User: How does this starting nanobody sit on its target, a HicA-related toxin-antitoxin protein from Hyphomicrobiales?

Target: MPLPGEDAGAPVPMSSKRLEKMRTNPRNDWTIEDIVKVCRDLGMNCHRPSSGSHYTVSSGFLVGALTVPYKRPIKPVYIRQLVSLADAHVRASSGGAGE

Starting nanobody: QVQLVESGGGSVQAGGSLRLSCAASGNTSSISSAGWFRQAPGKEREGVAALVKLLGTTYYADSVKGRFTVSLDNAKNTVYLQMNSLKPEDTALYYCAAGRRFSADILEYEWLFDYWGQGTQVTVSA

Modelled complex:
Amino acid sequence: MPLPGEDAGAPVPMSSKRLEKMRTNPRNDWTIEDIVKVCRDLGMNCHRPSSGSHYTVSSGFLVGALTVPYKRPIKPVYIRQLVSLADAHVRASSGGAGE
Amino acid sequence: QVQLVESGGGSVQAGGSLRLSCAASGNTSSISSAGWFRQAPGKEREGVAALVKLLGTTYYADSVKGRFTVSLDNAKNTVYLQMNSLKPEDTALYYCAAGRRFSADILEYEWLFDYWGQGTQVTVSA
């Protein structure tokens, strides 16, 4: 499989199959590692403070940060918040709503 | 640096209504969440209602659901708490709070809020 030359010409590789599964089934056994993977796929920030039981999820394009407890499984309400934040991130990173 | 100023408190009979206002000033561009907390005499301070600006979501304590509504006027940098069907149990000092972080447990986590007002008294008589 050829490398696409660092995706030259592709405007935004902003997709995540895991995010779509979270959207359709937020009550699944999701973990913080799943959230980290979604953040990596979408170019979002995901950070664990040195002292605390919560991760912080944010976007360089948005104001605000979601705080998510470390404890497994992640409650569905947090999964829905992540999906909403990720959707806002994708919209903001593409420079316009018409995407 | 953000300053929060509450207003709208007062005394009302049970079944009545009040609307609290919280005007924010200073460097408010980093604020993503706002909420209301209350402390009755002899009790711990508790979350009442909150909103997350980015997501347009609101949160309510079970004791106030259906009676209280939190809202935001972005143009005025003002957060409101509409309190209807007031009960004597709603008597408390009400604090406005604002912060840069949010959570589904936003009413449980006072540490999410970086700025706090001095509070406004609400007294509901039987």
């Amino acid at each position: 499989m050829p490398l696409p030359g660092e995706d030259a010409g592709a405007p935004v590789p902003m997709s995540s199959k895991r995010l779509e599964k979270m959207r359709t089934n937020p009550r699944n056994d999701w973990t913080i590692e799943d959230i980290v993977k979604v953040c990596r796929d979408l170019g979002m920030n995901c950070h664990r403070p040195s002292s605390g039981s919560h991760y912080t999820v944010s976007s360089g394009f948005l104001v605000g940060a979601l705080t998510v407890p470390y404890k497994r499984p992640i409650k569905p309400v947090y999964i829905r918040q992540l999906v909403s934040l990720a959707d806002a991130h994708v919209r903001a990173s593409s420079g316009g709503a018409g995407e | 640096q953000v300053q929060l100023v509450e207003s709208g408190g007062g005394s009302v009979q049970a079944g009545g209504s009040l609307r609290l206002s919280c005007a924010a000033s200073g460097n408010t561009s980093s604020i993503s969440s706002a909420g209301w907390f209350r402390q009755a005499p002899g009790k711990e301070r508790e979350g009442v209602a909150a909103l997350v600006k980015l997501l347009g979501t609101t949160y309510y304590a079970d004791s106030v659901k259906g009676r209280f509504t939190v809202s935001l006027d972005n143009a005025k940098n003002t957060v409101y708490l509409q309190m209807n069907s007031l009960k004597p149990e709603d008597t408390a000092l009400y604090y406005c709070a604002a912060g840069r972080r949010f959570s589904a447990d936003i009413l449980e986590y006072e540490w999410l809020f970086d700025y706090w007002g001095q509070g406004t008294q609400v007294t509901v008589s039987a």

Model: All structures and binding outcomes here are computed predictions, with no assay behind them. Residues are numbered sequentially along each chain, not by an antibody scheme.

The nanobody's CDR3 loop makes most of the contact. Its Arg100 and Phe102 form backbone hydrogen bonds with target Ala65, and Phe102 also pairs with target Thr67, in a strand. Nanobody Ala104 rests on a target helix at Val77 and Tyr78, while nanobody Asp105 forms a salt bridge with target Lys75. From CDR2, Leu54 and Leu55 meet target Leu62 and Ser84, respectively.

User: With threonine in place of Ser30, does the nanobody still hold onto the target as well?

Model: Yes, about as well, according to the prediction. Either side chain at this CDR1 position only grazes target Val63, so the extra methyl group seems to find little to do. The starting sequence remains the working design.

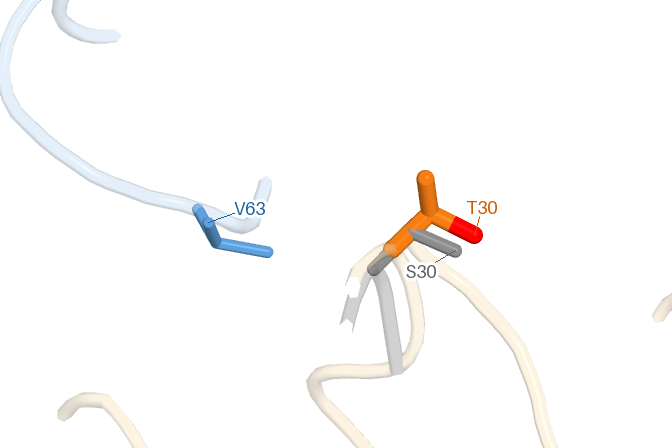
Threonine (orange) in place of Ser30 (gray), with target Val63 (blue). Each close-up shows one of several predicted models, with close polar atoms joined by dashes; the discussion ignores those that don't recur across predictions.

User: What consequence does isoleucine in place of Arg101 have?

Model: Predicted binding becomes weaker. Isoleucine settles against target Ala65 and Thr67, which arginine hardly reaches. However, nanobody Arg100 loses its backbone bond to Ala65, and nanobody Leu112 loses its packing against Thr67. A side chain branching so near the backbone may disturb the loop's pairing with the target. Arginine stays.

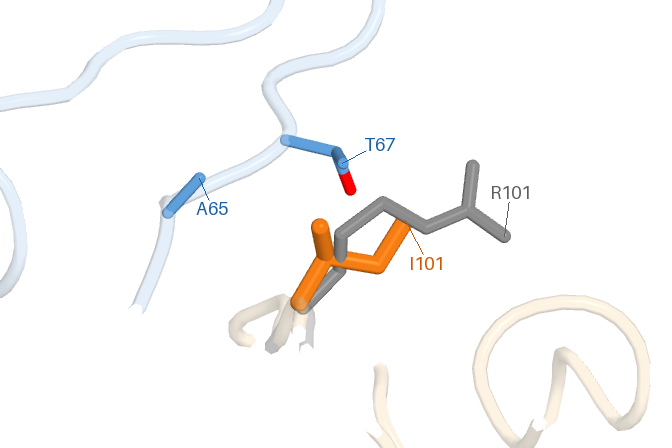
Isoleucine in place of Arg101, with target Ala65 and Thr67.

User: What's the verdict on tyrosine in place of Phe102 together with glycine in place of Asp105?

Model: Unfavorable: much weaker predicted binding. Tyrosine keeps phenylalanine's contacts, but glycine gives up the salt bridge to target Lys75 and the hydrogen bonds and packing with target Tyr78. That points toward the missing aspartate, although this candidate cannot separate the two mutations. Neither is kept.

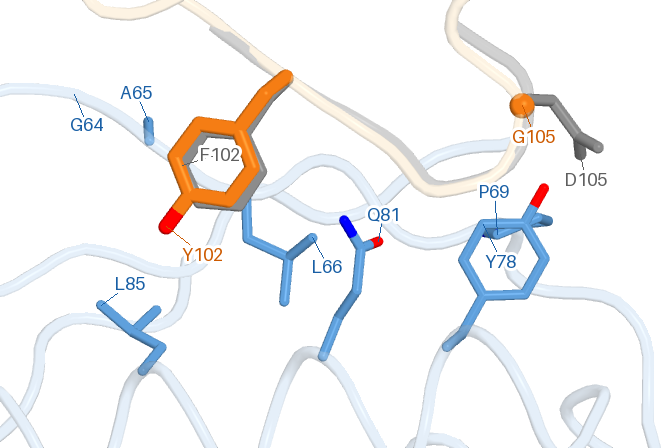
Tyrosine in place of Phe102 and glycine in place of Asp105, with target residues including Leu66 and Tyr78.

User: Is a candidate with alanine in place of Ser32 and glutamate in place of Tyr109 likely to gain or lose affinity?

Model: It is predicted to gain affinity. Both positions actually loosen their contact: alanine only skims target Val63, and glutamate lacks tyrosine's hydrogen bond and packing with target His54. Meanwhile, nanobody Arg101 gains packing and nanobody Phe102 a hydrogen bond, both with target Thr67. CDR3 may be seated better, but neither mutation can be credited alone. Both enter the working design.

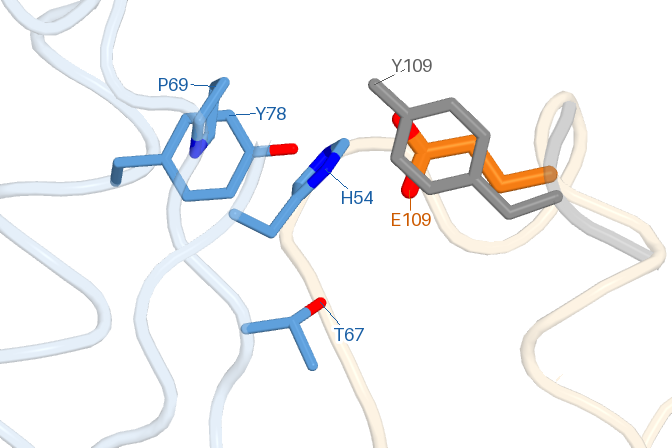
Glutamate in place of Tyr109, with target His54, Thr67, Pro69 and Tyr78.

User: Does the nanobody hold on as well with serine in place of Phe102?

Model: No, it is predicted to hold on far less well. The phenyl ring lies against target Gly64, Ala65, Leu66 and Gln81, a surface that small, polar serine presumably cannot cover. This candidate cannot be placed reliably on the target, so its contacts are unknown. Phenylalanine stays.

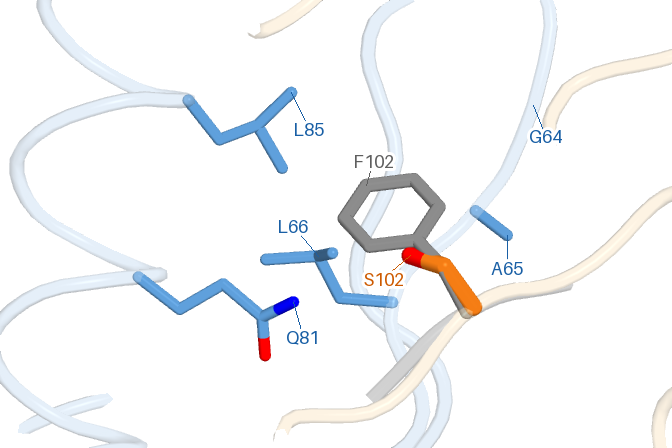
Serine in place of Phe102, with target Gly64, Ala65, Leu66, Gln81 and Leu85.

User: What does histidine in place of Tyr59 do to binding?

Model: Predicted binding is essentially unchanged. The CDR2 tyrosine hydrogen-bonds to target Gln81, whereas the shorter histidine scarcely reaches it, suggesting that this bond contributes little. The working design keeps tyrosine.

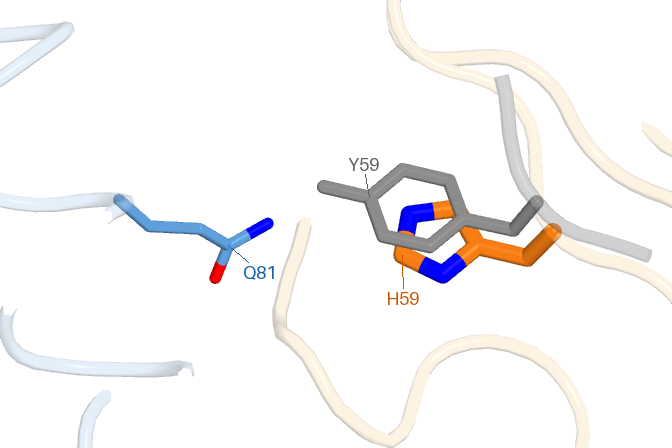
Histidine in place of Tyr59, with target Gln81.

User: What's the binding verdict on isoleucine in place of Leu55?

Model: Unfavorable: binding is modelled as weaker. Isoleucine retains leucine's contact with Ser84 on the target helix and adds one with Gln81, but nanobody Phe102 loses its packing against target Gly64. The altered branching may unsettle that ring's fit, so the added contact need not be a benefit. Leucine stays.

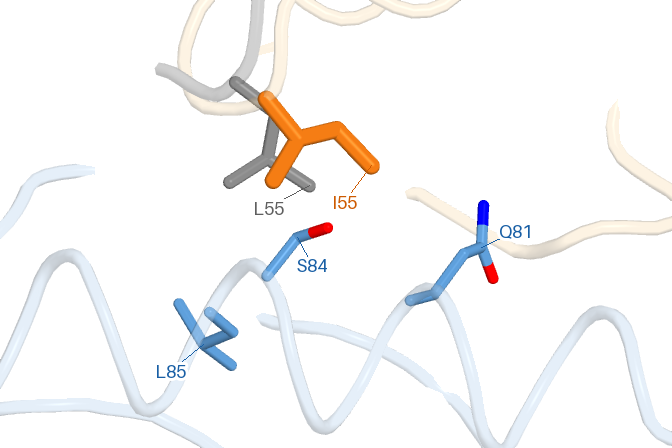
Isoleucine in place of Leu55, with target Gln81, Ser84 and Leu85.

User: Would isoleucine in place of Phe102 gain or lose affinity?

Model: It is expected to lose affinity. The backbone hydrogen bonds survive, as does packing against target Gly64 and Leu66, but packing against target Ala65 and Gln81 disappears. Being hydrophobic is apparently not enough to replace a broad, flat ring. The mutation is dropped.

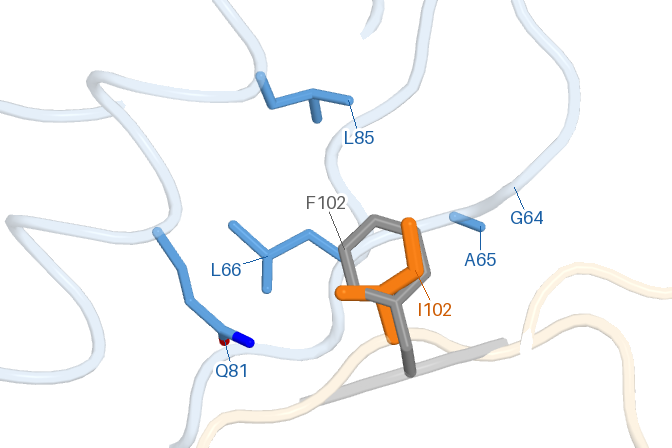
Isoleucine in place of Phe102, with target Gly64, Ala65, Leu66, Gln81 and Leu85.

User: With valine in place of Leu54, is the hold as good as before?

Model: Yes, and the prediction is that it is even better. Valine keeps leucine's contact with target Leu62, while nanobody Leu55 and Phe102 both now reach target Leu85. The shorter side chain may let these hydrophobic residues close in on the helix. Val54 joins the working design.

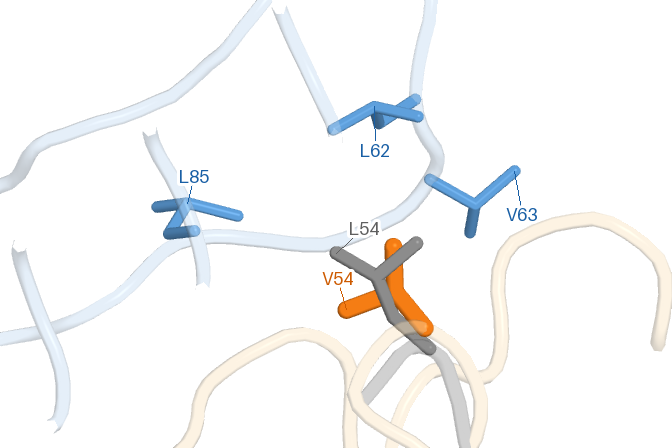
Valine in place of Leu54, with target Leu62, Val63 and Leu85.

User: What follows from methionine in place of Phe102?

Model: Computed binding becomes weaker. Methionine preserves the backbone bonds and lies along target Gly64, Ala65 and Leu66, but lacks the ring's packing with target Gln81 and Leu85. A slim, flexible chain seems less able to span the strand and the helix. Phenylalanine is retained.

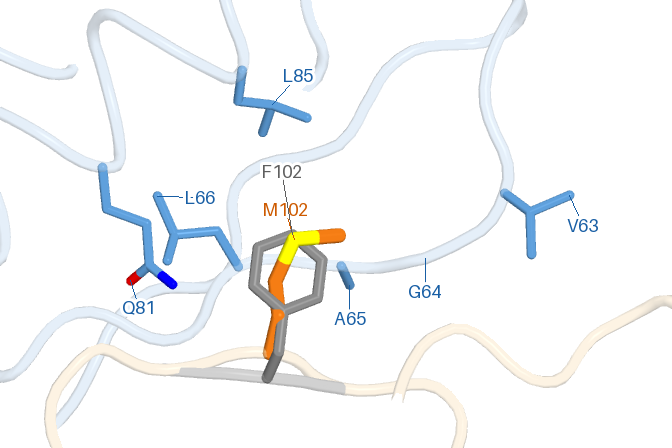
Methionine in place of Phe102, with target residues including Leu66, Gln81 and Leu85.

User: What's the verdict on lysine in place of Arg101?

Model: Indifferent: no real change is predicted. Both are long and positively charged, and both lean on target Thr67, so arginine's particular head group appears unnecessary. The working design stays as it is.

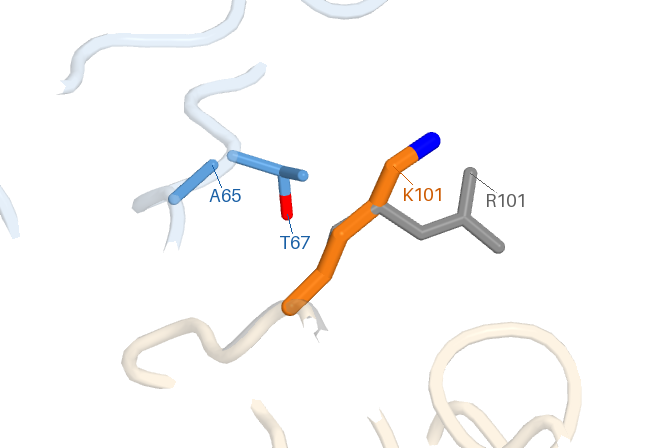
Lysine in place of Arg101, with target Ala65 and Thr67.

User: Is affinity likely to rise or fall with proline in place of Ala104?

Model: It is predicted to rise. Proline keeps alanine's contacts with target Val77 and Tyr78 and trades a backbone hydrogen bond to target Gln81 for packing against it. Nanobody Leu55 also gains contact with Gln81. Proline has no backbone NH to donate, but its added nonpolar surface and stiffness may more than compensate. Pro104 is carried forward.

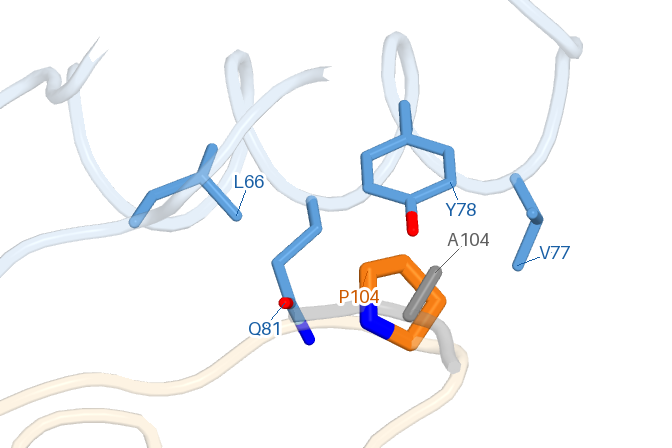
Proline in place of Ala104, with target Leu66, Val77, Tyr78 and Gln81.

User: Does a candidate with alanine in place of Ile31 hold on as well?

Model: Yes, its modelled hold is about the same. This CDR1 position only brushes target Val63 before and after, so trimming it probably removes little from the interface. The mutation is not adopted.

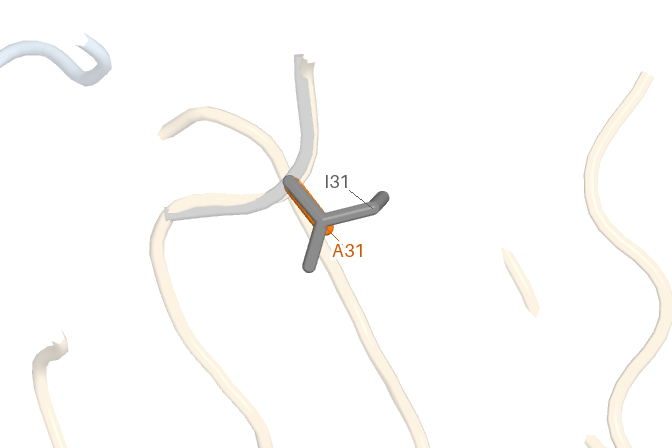
Alanine in place of Ile31, with no target residue near enough to be drawn.

User: How do alanine in place of Ser30 and glycine in place of Leu55 together affect binding?

Model: Predicted binding becomes much weaker. Position 30 remains at the fringe, by target Val63. Glycine, however, loses leucine's packing against target Gln81, Ser84 and Leu85, though nanobody Val54 now reaches Leu85. Uncovering the helix is the likelier cause, but the two mutations are not separated here. Both are dropped.

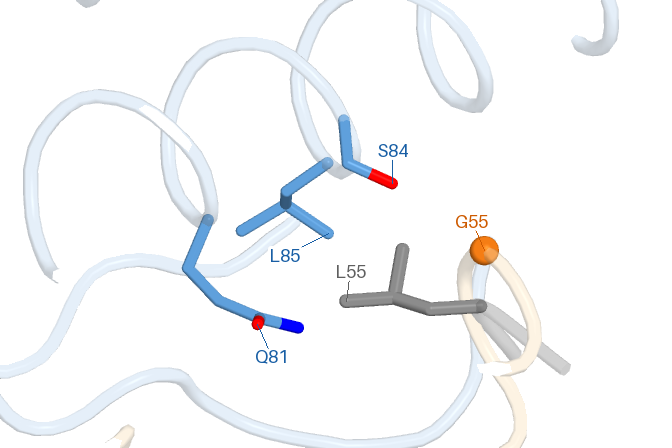
Glycine in place of Leu55, with target Gln81, Ser84 and Leu85.

User: What's the binding verdict on aspartate in place of Pro104?

Model: Unfavorable: far weaker binding is predicted. Aspartate still meets target Val77 and restores the backbone bond to target Gln81, but loses proline's packing with Tyr78 and Gln81. Nanobody Leu55, Phe102 and Ser103 also lose contacts with that helix. A charged group probably sits poorly in this snug, partly nonpolar spot. Proline stays.

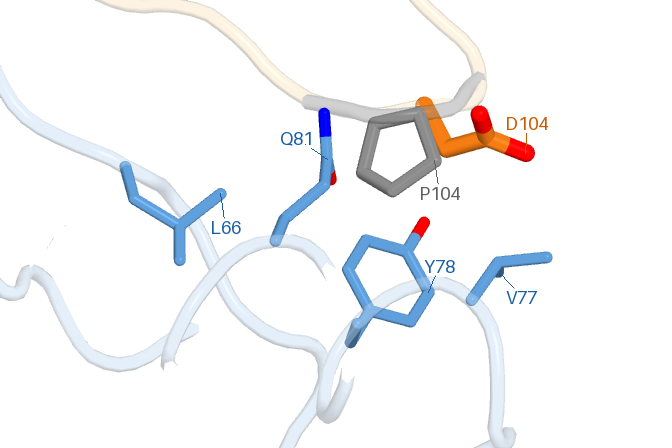
Aspartate in place of Pro104, with target Leu66, Val77, Tyr78 and Gln81.

User: Would leucine in place of Phe102, combined with arginine in place of Pro104, gain or lose affinity?

Model: A large loss is expected. The outgoing residues together cover target Gly64 through Leu66 and part of the helix, and no trustworthy bound arrangement emerges for their replacements. Losing the aromatic ring and adding a bulky charge could each contribute. The working design is unchanged.

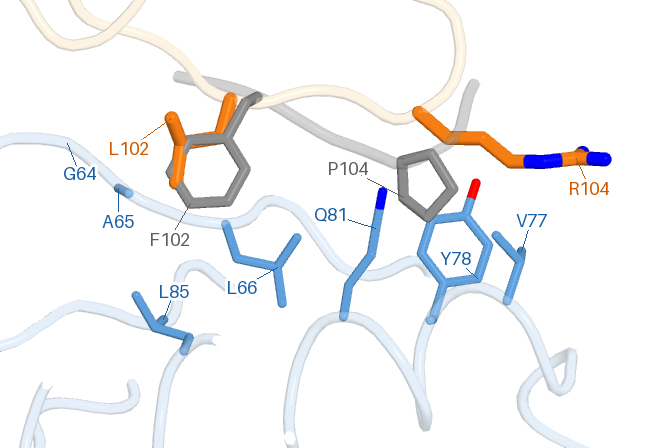
Leucine in place of Phe102 and arginine in place of Pro104, with target residues including Leu66, Val77, Tyr78 and Gln81.

User: Does the nanobody keep its hold with leucine in place of Arg101?

Model: Yes, it is predicted to hold about as well. Leucine rests against target Thr67 as arginine does, so the charge seems dispensable. Isoleucine's earlier setback may therefore reflect its shape, although it came in a different working design. Arginine remains.

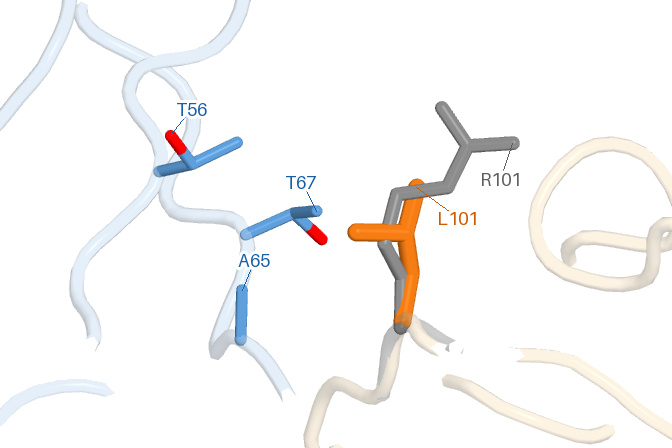
Leucine in place of Arg101, with target Thr56, Ala65 and Thr67.

User: What consequence does aspartate in place of Glu109 have?

Model: Practically none for predicted binding. Glutamate makes only glancing contact with target His54, Thr67 and Tyr78, and the shorter aspartate only with Tyr78. Neither acid appears to anchor the loop, and glutamate stays.

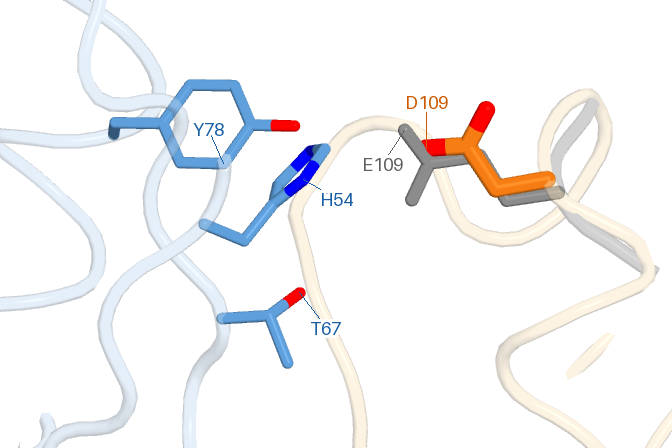
Aspartate in place of Glu109, with target His54, Thr67 and Tyr78.

User: What's the verdict on glycine in place of Tyr59?

Model: Indifferent: computed binding hardly changes. Glycine loses the hydrogen bond to target Gln81 and has no consistent contact of its own. As with histidine, this suggests that the interface depends little on this side chain. Tyrosine is kept.

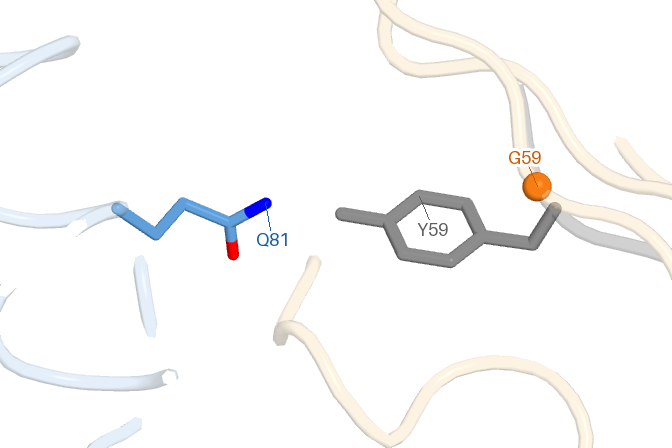
Glycine in place of Tyr59, with target Gln81.

User: Which design comes out best overall?

Model: The best has alanine in place of Ser32, valine in place of Leu54, proline in place of Ala104 and glutamate in place of Tyr109. It is predicted to bind far better than the starting nanobody, and its interface is modelled with confidence.

Final design: QVQLVESGGGSVQAGGSLRLSCAASGNTSSIASAGWFRQAPGKEREGVAALVKVLGTTYYADSVKGRFTVSLDNAKNTVYLQMNSLKPEDTALYYCAAGRRFSPDILEEEWLFDYWGQGTQVTVSA

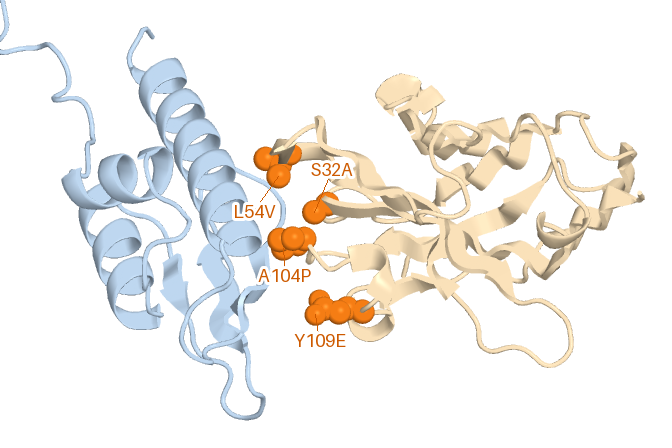
The whole final complex, with the target pale blue, the nanobody pale orange and the side chains that differ from the start as orange spheres.

User: What does this target want from a binder?

Model: The predictions favor a CDR3 whose backbone pairs with target Ala65 and Thr67 while its side chains cover the neighboring helix. On the nanobody, that means phenylalanine at 102 to span strand and helix, and compact, nonpolar proline at 104. Aspartate at 105, facing target Lys75 and Tyr78, looks worth keeping, though it changes only alongside another mutation. In CDR2, valine is favored at 54, against target Leu62, and leucine at 55, against the helix. Nanobody Ala32 and Glu109 are favored as a pair. Its Trp111 and Leu112 also lie on the target strand, but their importance is untested.

Nanobody positions 30, 31 and 59 tolerate the single replacements tried, and 101 accepts arginine, lysine or leucine. The predictions argue against isoleucine at 55 or 101, serine or an aliphatic side chain at 102, aspartate at 104, and probably glycine at 55 or 105.